# Mutating an antibody Fv against a Haladaptatus DUF7344 protein

The surface covered by this antibody Fv lay on a DUF7344 domain-containing protein from Haladaptatus. It comprised a partly hydrophobic helix near the C-terminus, the segment leading into that helix, a stretch near the N-terminus, and an acidic loop with the helix end just before it.

Target sequence: MNHPPQTGHPSTRDLTPSIASNVLANATCRTAIQYFSATETDVTDLDELVDYVHEEVATITAPEQARIELVHIHLPKLADYDVIEYDERSEVIRYRSYPQLEAILDLTTQSEGGDEDDG

Starting Fv: VH: QVHLVQSGAEVKEPGSSVTVSCKASGGTFSSDVFSWVRQAPGQGLEWMGGILPGFRAATSAQRFQGRVTFTADESTTTVYMDLSSLRSDDTAVYYCARVGEYYDEDSGQVKVAGFDSWGQGTLVTVSS VL: EIVMTQSPATLSLSSGERATLSCRASRSIKRRLAWYQQKPGQAPRLLIYDASRRATGFSARFAGSGSGTEFTLTISSLQSEDSAIYYCQQVGRGARTTFGQGTKVEIK

A model of the two together, with the target as the first chain:
């Protein structure tokens, strides 16, 4: 869990290529991050994110599948990498923007559909 | 301050290839996004593509796919643009630029500012 | 794909006049808009980012405004050194971007 900044620039940590590759390899995880770019927001709740992932990821056929994967796999992983903050009590997700991660998403998403054979 | 210095002007035959280099100094390089922009004589700016050296991620604008490649050498902090199958309408000044960032205190986010550093440009002339 | 359209193509004004340059995006880009100044034989210079934030080294005579699809660059008292071509640019959160075709500002 990151501490919020007090007086200046928030703590920035280097997003390593290994972390970026790990985060972006899974279509659901990648789509969850893309939500913030698509909606141009930095805070959302779990219900909103579940609906977006369900709509965008073809292999997810039900909202409850998206919720299970997000809550038990992807949100914990993203929080461990300091890409998000997730408050389990309020079910609020705060995205921490990394221009490098946004650039990689931009550079790797020219094929629409959210799934890549290579990768 | 990031400074970008490009290789010199080139005169090329149709059908050949050109490599333009862009050496960066004063930044982190590996985590900077570099873009390439060209400008034909009397024309506007055209984005060609970009590269993020430390993540080995690069892409090109659709109209250049198959003809342009972007690479980087971290040891010399240099990015490269290779354009192949040259034709006369590729005559242009080619710029490298760095994608700048700023901190938005209201949102608490680091955001893209635009291209805050530009190379001096490299004229590539493709003879007829 | 986002198309950026600038108007007018050329703006001829006297020194001291107020110049108003327009830039329109084909769909909402919120505030992700930059302006550049380019003088003959030079690389473009970043002038405005985030629609209205002025880059270091530019006079307060330059002001950007707008959001969504409609954006304006204003030069409040045109000086001879402001004669240049001005480009708007949509900037994404990442690497992809598009430029407007430019507006040439001339001093009569």
């Amino acid at each position: 869990m990151n501490h919020p900044p007090q007086t200046g620039h928030p703590s920035t940590r280097d997003l390593t290529p290994s972390i970026a590759s790990n985060v972006l390899a899974n279509a659901t995880c990648r789509t969850a991050i893309q939500y913030f770019s698509a909606t141009e927001t930095d805070v959302t709740d779990l219900d909103e994110l579940v609906d977006y992932v369900h709509e965008e990821v073809a292999t997810i056929t039900a909202p409850e599948q998206a919720r299970i994967e997000l809550v038990h796999i992807h949100l914990p992983k993203l929080a461990d990498y300091d890409v998000i903050e997730y408050d389990e009590r309020s079910e609020v997700i705060r995205y921490r923007s990394y221009p490098q991660l946004e650039a990689i998403l931009d550079l790797t998403t020219q094929s629409e559909g959210g799934d890549e054979d290579d990768g | 301050q990031v400074h970008l210095v490009q290789s010199g002007a080139e005169v090329k035959e149709p059908g050949s290839s050109v490599t333009v280099s862009c050496k960066a100094s004063g930044g982190t390089f590996s985590s900077d996004v570099f873009s390439w922009v060209r400008q034909a004589p009397g024309q506007g700016l055209e984005w060609m593509g970009g590269i993020l050296p430390g993540f080995r991620a690069a892409t090109s604008a659709q109209r250049f796919q198959g003809r342009v490649t972007f690479t980087a050498d971290e040891s010399t902090t240099t990015v490269y643009m290779d354009l192949s199958s040259l034709r006369s309408d590729d005559t242009a000044v080619y710029y490298c630029a760095r994608v700048g960032e700023y901190y938005d205190e209201d949102s608490g986010q680091v955001k893209v500012a635009g291209f805050d550093s530009w190379g001096q440009g490299t004229l590539v002339t493709v003879s007829s | 794909e986002i198309v950026m359209t600038q108007s007018p193509a050329t703006l001829s004004l006297s020194s001291g006049e107020r110049a108003t340059l327009s830039c329109r995006a084909s769909r909402s880009i919120k505030r992700r808009l930059a302006w550049y100044q380019q003088k003959p034989g030079q690389a473009p210079r970043l002038l405005i980012y985030d629609a209205s934030r002025r880059a270091t080294g530019f006079s307060a005579r330059f002001a950007g405004s707008g959001s969504g699809t409609e954006f304006t660059l204003t030069i409040s008292s045109l000086q001879s050194e402001d004669s240049a071509i001005y480009y708007c640019q949509q900037v994404g959160r990442g690497a992809r971007t598009t430029f407007g075709q430019g507006t040439k500002v001339e001093i009569k």

All structures and outcomes were computed, by comparing predicted interfaces, and none was measured. HC and LC mark the binder's heavy and light chains, each numbered sequentially. Every mutant was made from the parent sequence, meaning the best design at that point.

## LC K30A

LC Lys30, in CDR-L1, rested against target Glu40. For the K30A mutant, the predicted strength of binding persisted. Alanine made no steady contact, which suggested that the lysine was dispensable, perhaps because LC Arg32 already paired with that glutamate. The mutation was not kept.

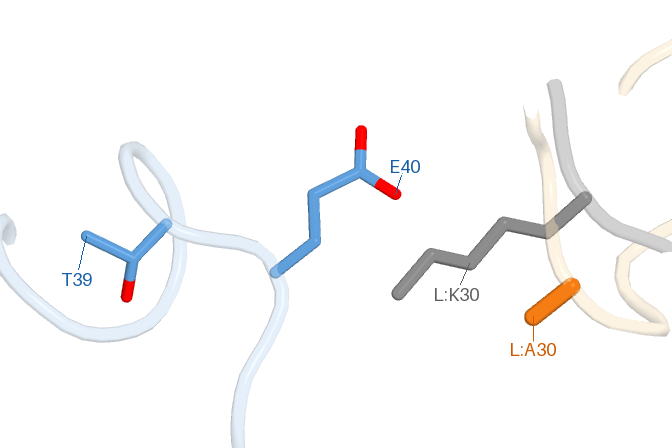
LC K30A is shown with the old side chain in gray, the new one in orange, and target Thr39 and Glu40 in blue. Each close-up shows one of several predicted models, with close polar atoms joined by dashes; only those that persist from model to model count as bonds in the text.

## HC Y103F

HC Tyr103, in CDR-H3, lay against target His9 and Pro10. Under Y103F, the modelled affinity hardly moved, and the parent sequence stood. Phenylalanine lost both contacts, while LC Ala95 gained one with target Ala103. Either the lost contacts mattered little or the gain offset them.

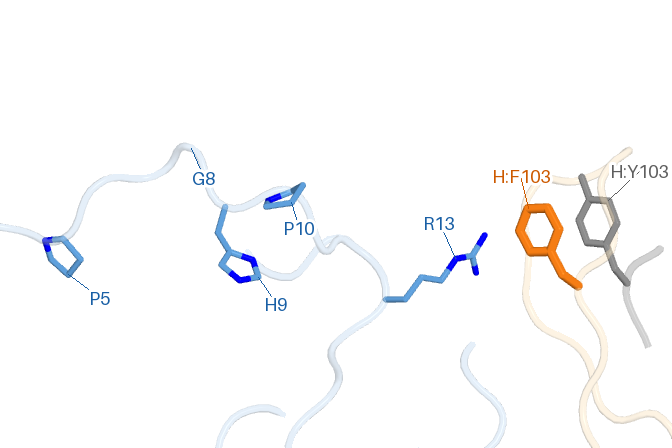
HC Y103F is shown near target His9, Pro10 and Arg13.

## HC F55Y

HC Phe55, in CDR-H2, covered target Pro17, Ala20 and Ile104. F55Y left the computed affinity about the same and was set aside. Tyrosine preserved the packing and hydrogen-bonded to the backbone of target Leu15, while HC Gln109 gained a bond to target Ser97. These bonds may only have repaid the cost of removing water from polar groups.

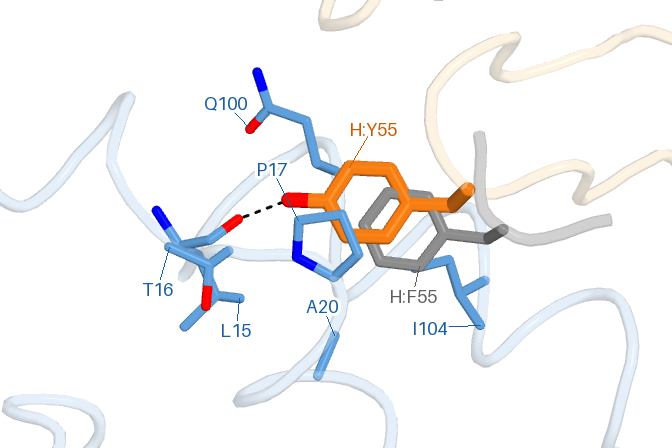
HC F55Y is shown with target Leu15, Pro17, Ala20 and Ile104.

## LC G94N

LC Gly94, in CDR-L3, grazed target Glu102, Ala103 and Asp106. For the G94N mutant, the predicted strength of binding shrank, so glycine stayed. The complex could not be modelled reliably, leaving no contacts to interpret. Asparagine may have crowded the helix or disturbed a turn that suited glycine.

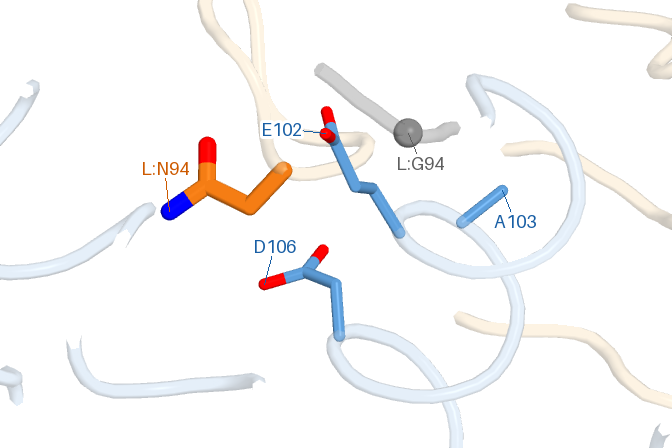
LC G94N is shown beside target Glu102, Ala103 and Asp106.

## HC V110I

HC Val110, in CDR-H3, touched target Pro99 and hydrogen-bonded through its backbone to target Ser97. Under V110I, the expected affinity held roughly steady, and valine was retained. Isoleucine still met Pro99 and reached target Thr12 but lost the hydrogen bond, plausibly an even exchange.

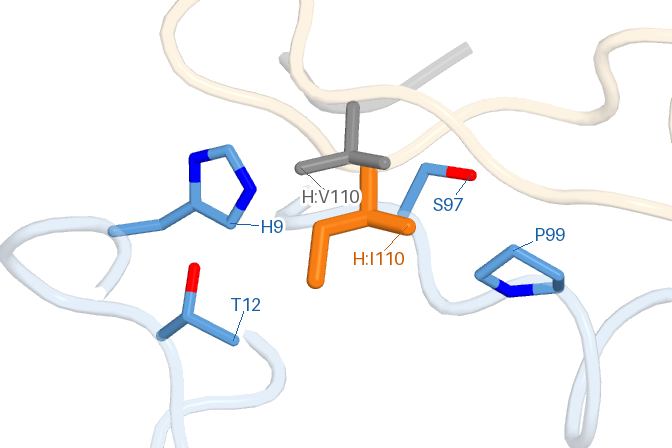
HC V110I is shown with target Thr12, Ser97 and Pro99.

## LC R93G

LC Arg93, in CDR-L3, hydrogen-bonded to the backbone of target Phe36 and leaned on target Ser37 and Glu102. R93G lowered the predicted affinity and was discarded. No dependable placement of the binder emerged. Removing the side chain probably cost its contacts and may also have loosened the loop.

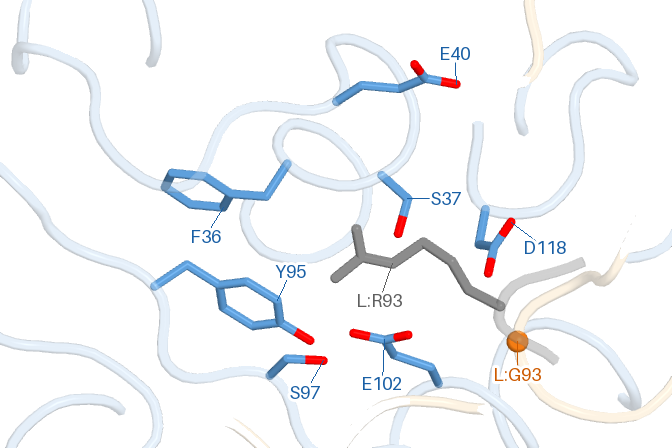
LC R93G is shown with target Phe36, Ser37, Glu40 and Glu102.

## LC G92M

LC Gly92, also in CDR-L3, had no lasting contact with the target. For the G92M mutant, the predicted strength of binding grew greatly, and it became the parent sequence.

Methionine packed against target Glu40, as LC Arg32 and LC Arg93 now did too, and the Arg93 backbone hydrogen-bonded to it. HC Tyr103 lost its contact with target His9. Although charged at its tip, glutamate has a nonpolar stem, and the flexible methionine probably covered this while helping its neighbours settle around the acidic loop.

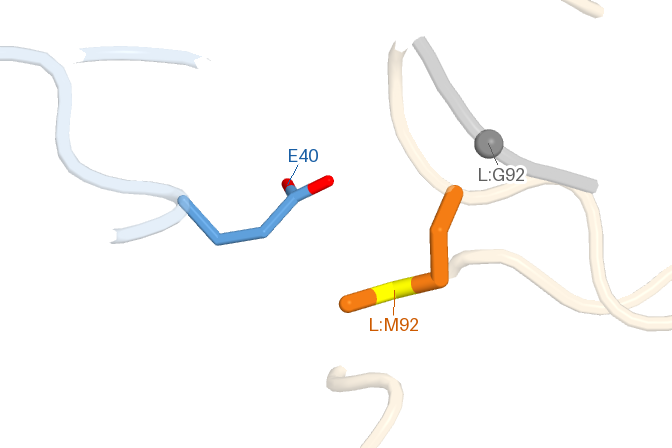
LC G92M is shown at target Glu40, with the old binder laid onto the new pose.

## HC V99R

HC Val99, in CDR-H3, did not consistently reach the target. Under V99R, the modelled affinity moved upward, and the mutation joined G92M in the parent sequence. Arginine hydrogen-bonded to the backbone of target Pro99. Its length and donor groups likely let it reach a carbonyl that valine could not use.

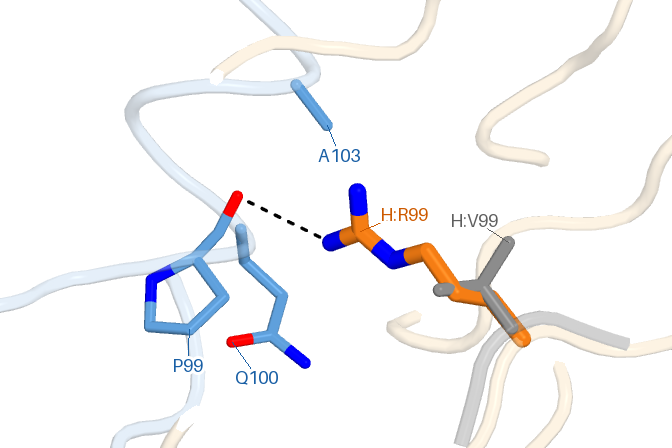
HC V99R is shown with target Pro99, Gln100 and Ala103.

## LC M92Y

LC Met92 sat against target Glu40. M92Y sharply lowered the computed affinity, so methionine remained. Tyrosine only brushed target Ser37 and Glu40, and the binder shifted. Glu40 lost its packing with LC Arg32 and its bond to the LC Arg93 backbone, while HC Phe55 parted from target Thr16. The rigid ring apparently could not fit where a flexible chain had.

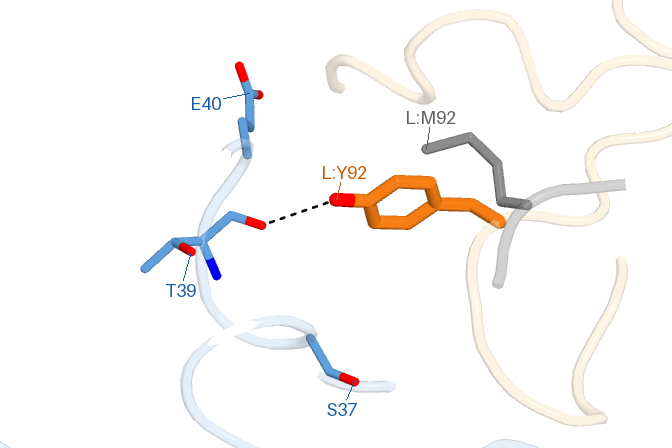
LC M92Y is shown beside target Ser37, Thr39 and Glu40.

## HC Q109Y

HC Gln109, in CDR-H3, lay along target Arg96 and Ser97 and hydrogen-bonded to the latter's backbone. For the Q109Y mutant, the expected strength of binding fell, and glutamine was kept. Tyrosine maintained the packing without the bond, suggesting that the amide's polar contact was what counted.

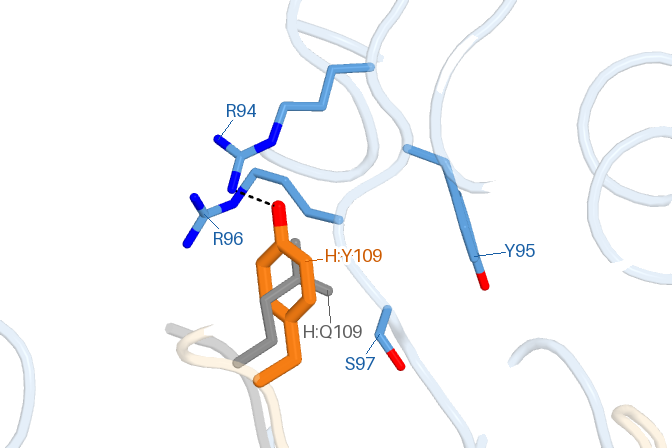
HC Q109Y is shown along target Arg94 to Ser97.

## HC R98K

HC Arg98, at the base of CDR-H3, made only glancing contact with target Gln6. Under R98K, the predicted affinity scarcely moved, and the parent sequence was unchanged. Lysine found no steady partner on the target, consistent with a peripheral position.

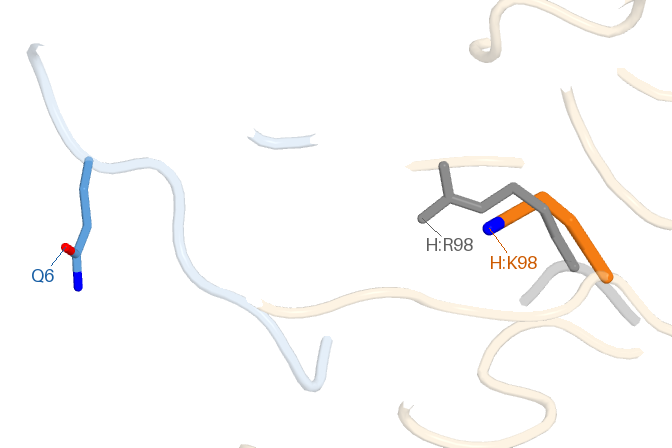
HC R98K is shown with target Gln6.

## HC F55M

In this parent sequence, HC Phe55 contacted target Leu15, Thr16, Pro17, Ala20 and Ile104. F55M kept the modelled affinity about level and was not adopted. Methionine held only Leu15 and Ile104, while HC Ser31 gained contact with target Asp14. Together with F55Y, this suggested that several large, mostly nonpolar side chains could serve here.

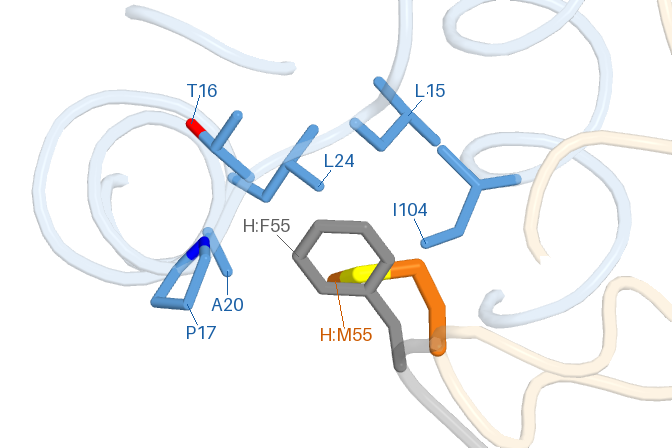
HC F55M is shown with target Leu15, Thr16, Pro17, Ala20 and Ile104.

## HC K111Y

HC Lys111, in CDR-H3, skimmed target Ser97 and Pro99. For the K111Y mutant, the predicted strength of binding grew, and the mutation entered the parent sequence. Tyrosine packed against Ser97, and the binder changed position. The ring may have offered a broader, firmer surface than lysine, although the repositioning could also have contributed.

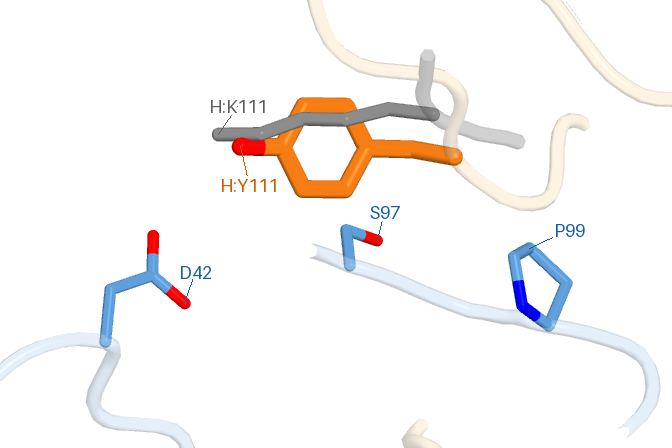
HC K111Y is shown with target Asp42, Ser97 and Pro99.

## HC L52F

HC Leu52, in CDR-H2, touched target Ile104. Under L52F, the computed affinity stayed about where it was, and leucine was retained. Phenylalanine reached target Leu15, Gln100, Ile104 and Leu107 as the binder shifted. The contacts alone did not explain why wider packing brought no gain.

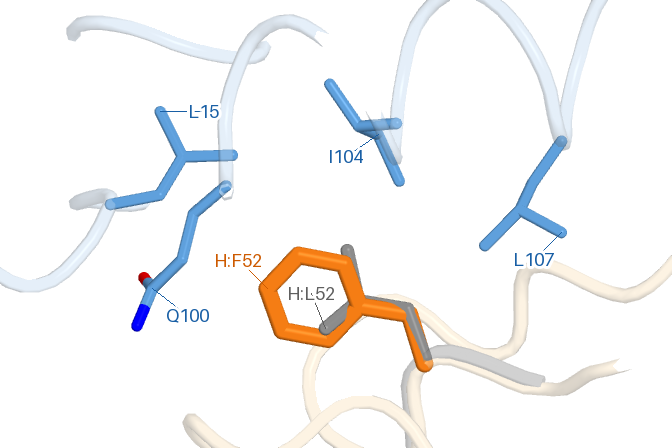
HC L52F is shown with target Leu15, Gln100, Ile104 and Leu107, with the old binder laid onto the new pose.

## LC G92M with HC V99R/K111Y

The best design combined LC G92M with HC V99R/K111Y. Its interface was modelled with confidence, and it was predicted to bind far better than the starting Fv.

Final Fv: VH: QVHLVQSGAEVKEPGSSVTVSCKASGGTFSSDVFSWVRQAPGQGLEWMGGILPGFRAATSAQRFQGRVTFTADESTTTVYMDLSSLRSDDTAVYYCARRGEYYDEDSGQVYVAGFDSWGQGTLVTVSS VL: EIVMTQSPATLSLSSGERATLSCRASRSIKRRLAWYQQKPGQAPRLLIYDASRRATGFSARFAGSGSGTEFTLTISSLQSEDSAIYYCQQVMRGARTTFGQGTKVEIK

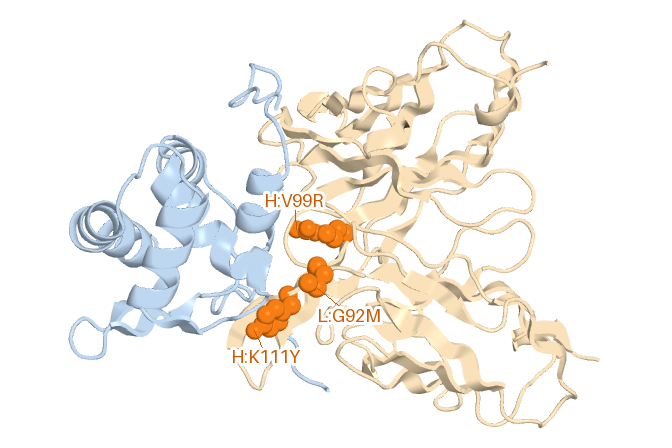
The whole final complex is shown with the target in pale blue, the binder in pale orange, and the side chains from LC G92M and HC V99R/K111Y as orange spheres.

## What the target asked of a binder

Around target Glu40, the predictions favored a flexible, nonpolar methionine at LC 92, accompanied by the salt bridge from LC Arg32. They favored arginine at LC 93, which in the final model paired with target Asp42 and Glu102, and glycine at LC 94, close to the helix.

Along target Arg96 to Pro99, they favored side chains able to hydrogen-bond to the backbone, namely HC Arg99 and Gln109, with an aromatic ring at HC 111. The hydrophobic patch around target Ile104 accepted several large, mostly nonpolar residues at HC 52 and 55, none clearly better than the originals.

The changes to avoid, according to the predictions, were a rigid tyrosine at LC 92, loss of the side chain at LC 93, asparagine at LC 94, and a ring in place of the hydrogen-bonding amide at HC 109.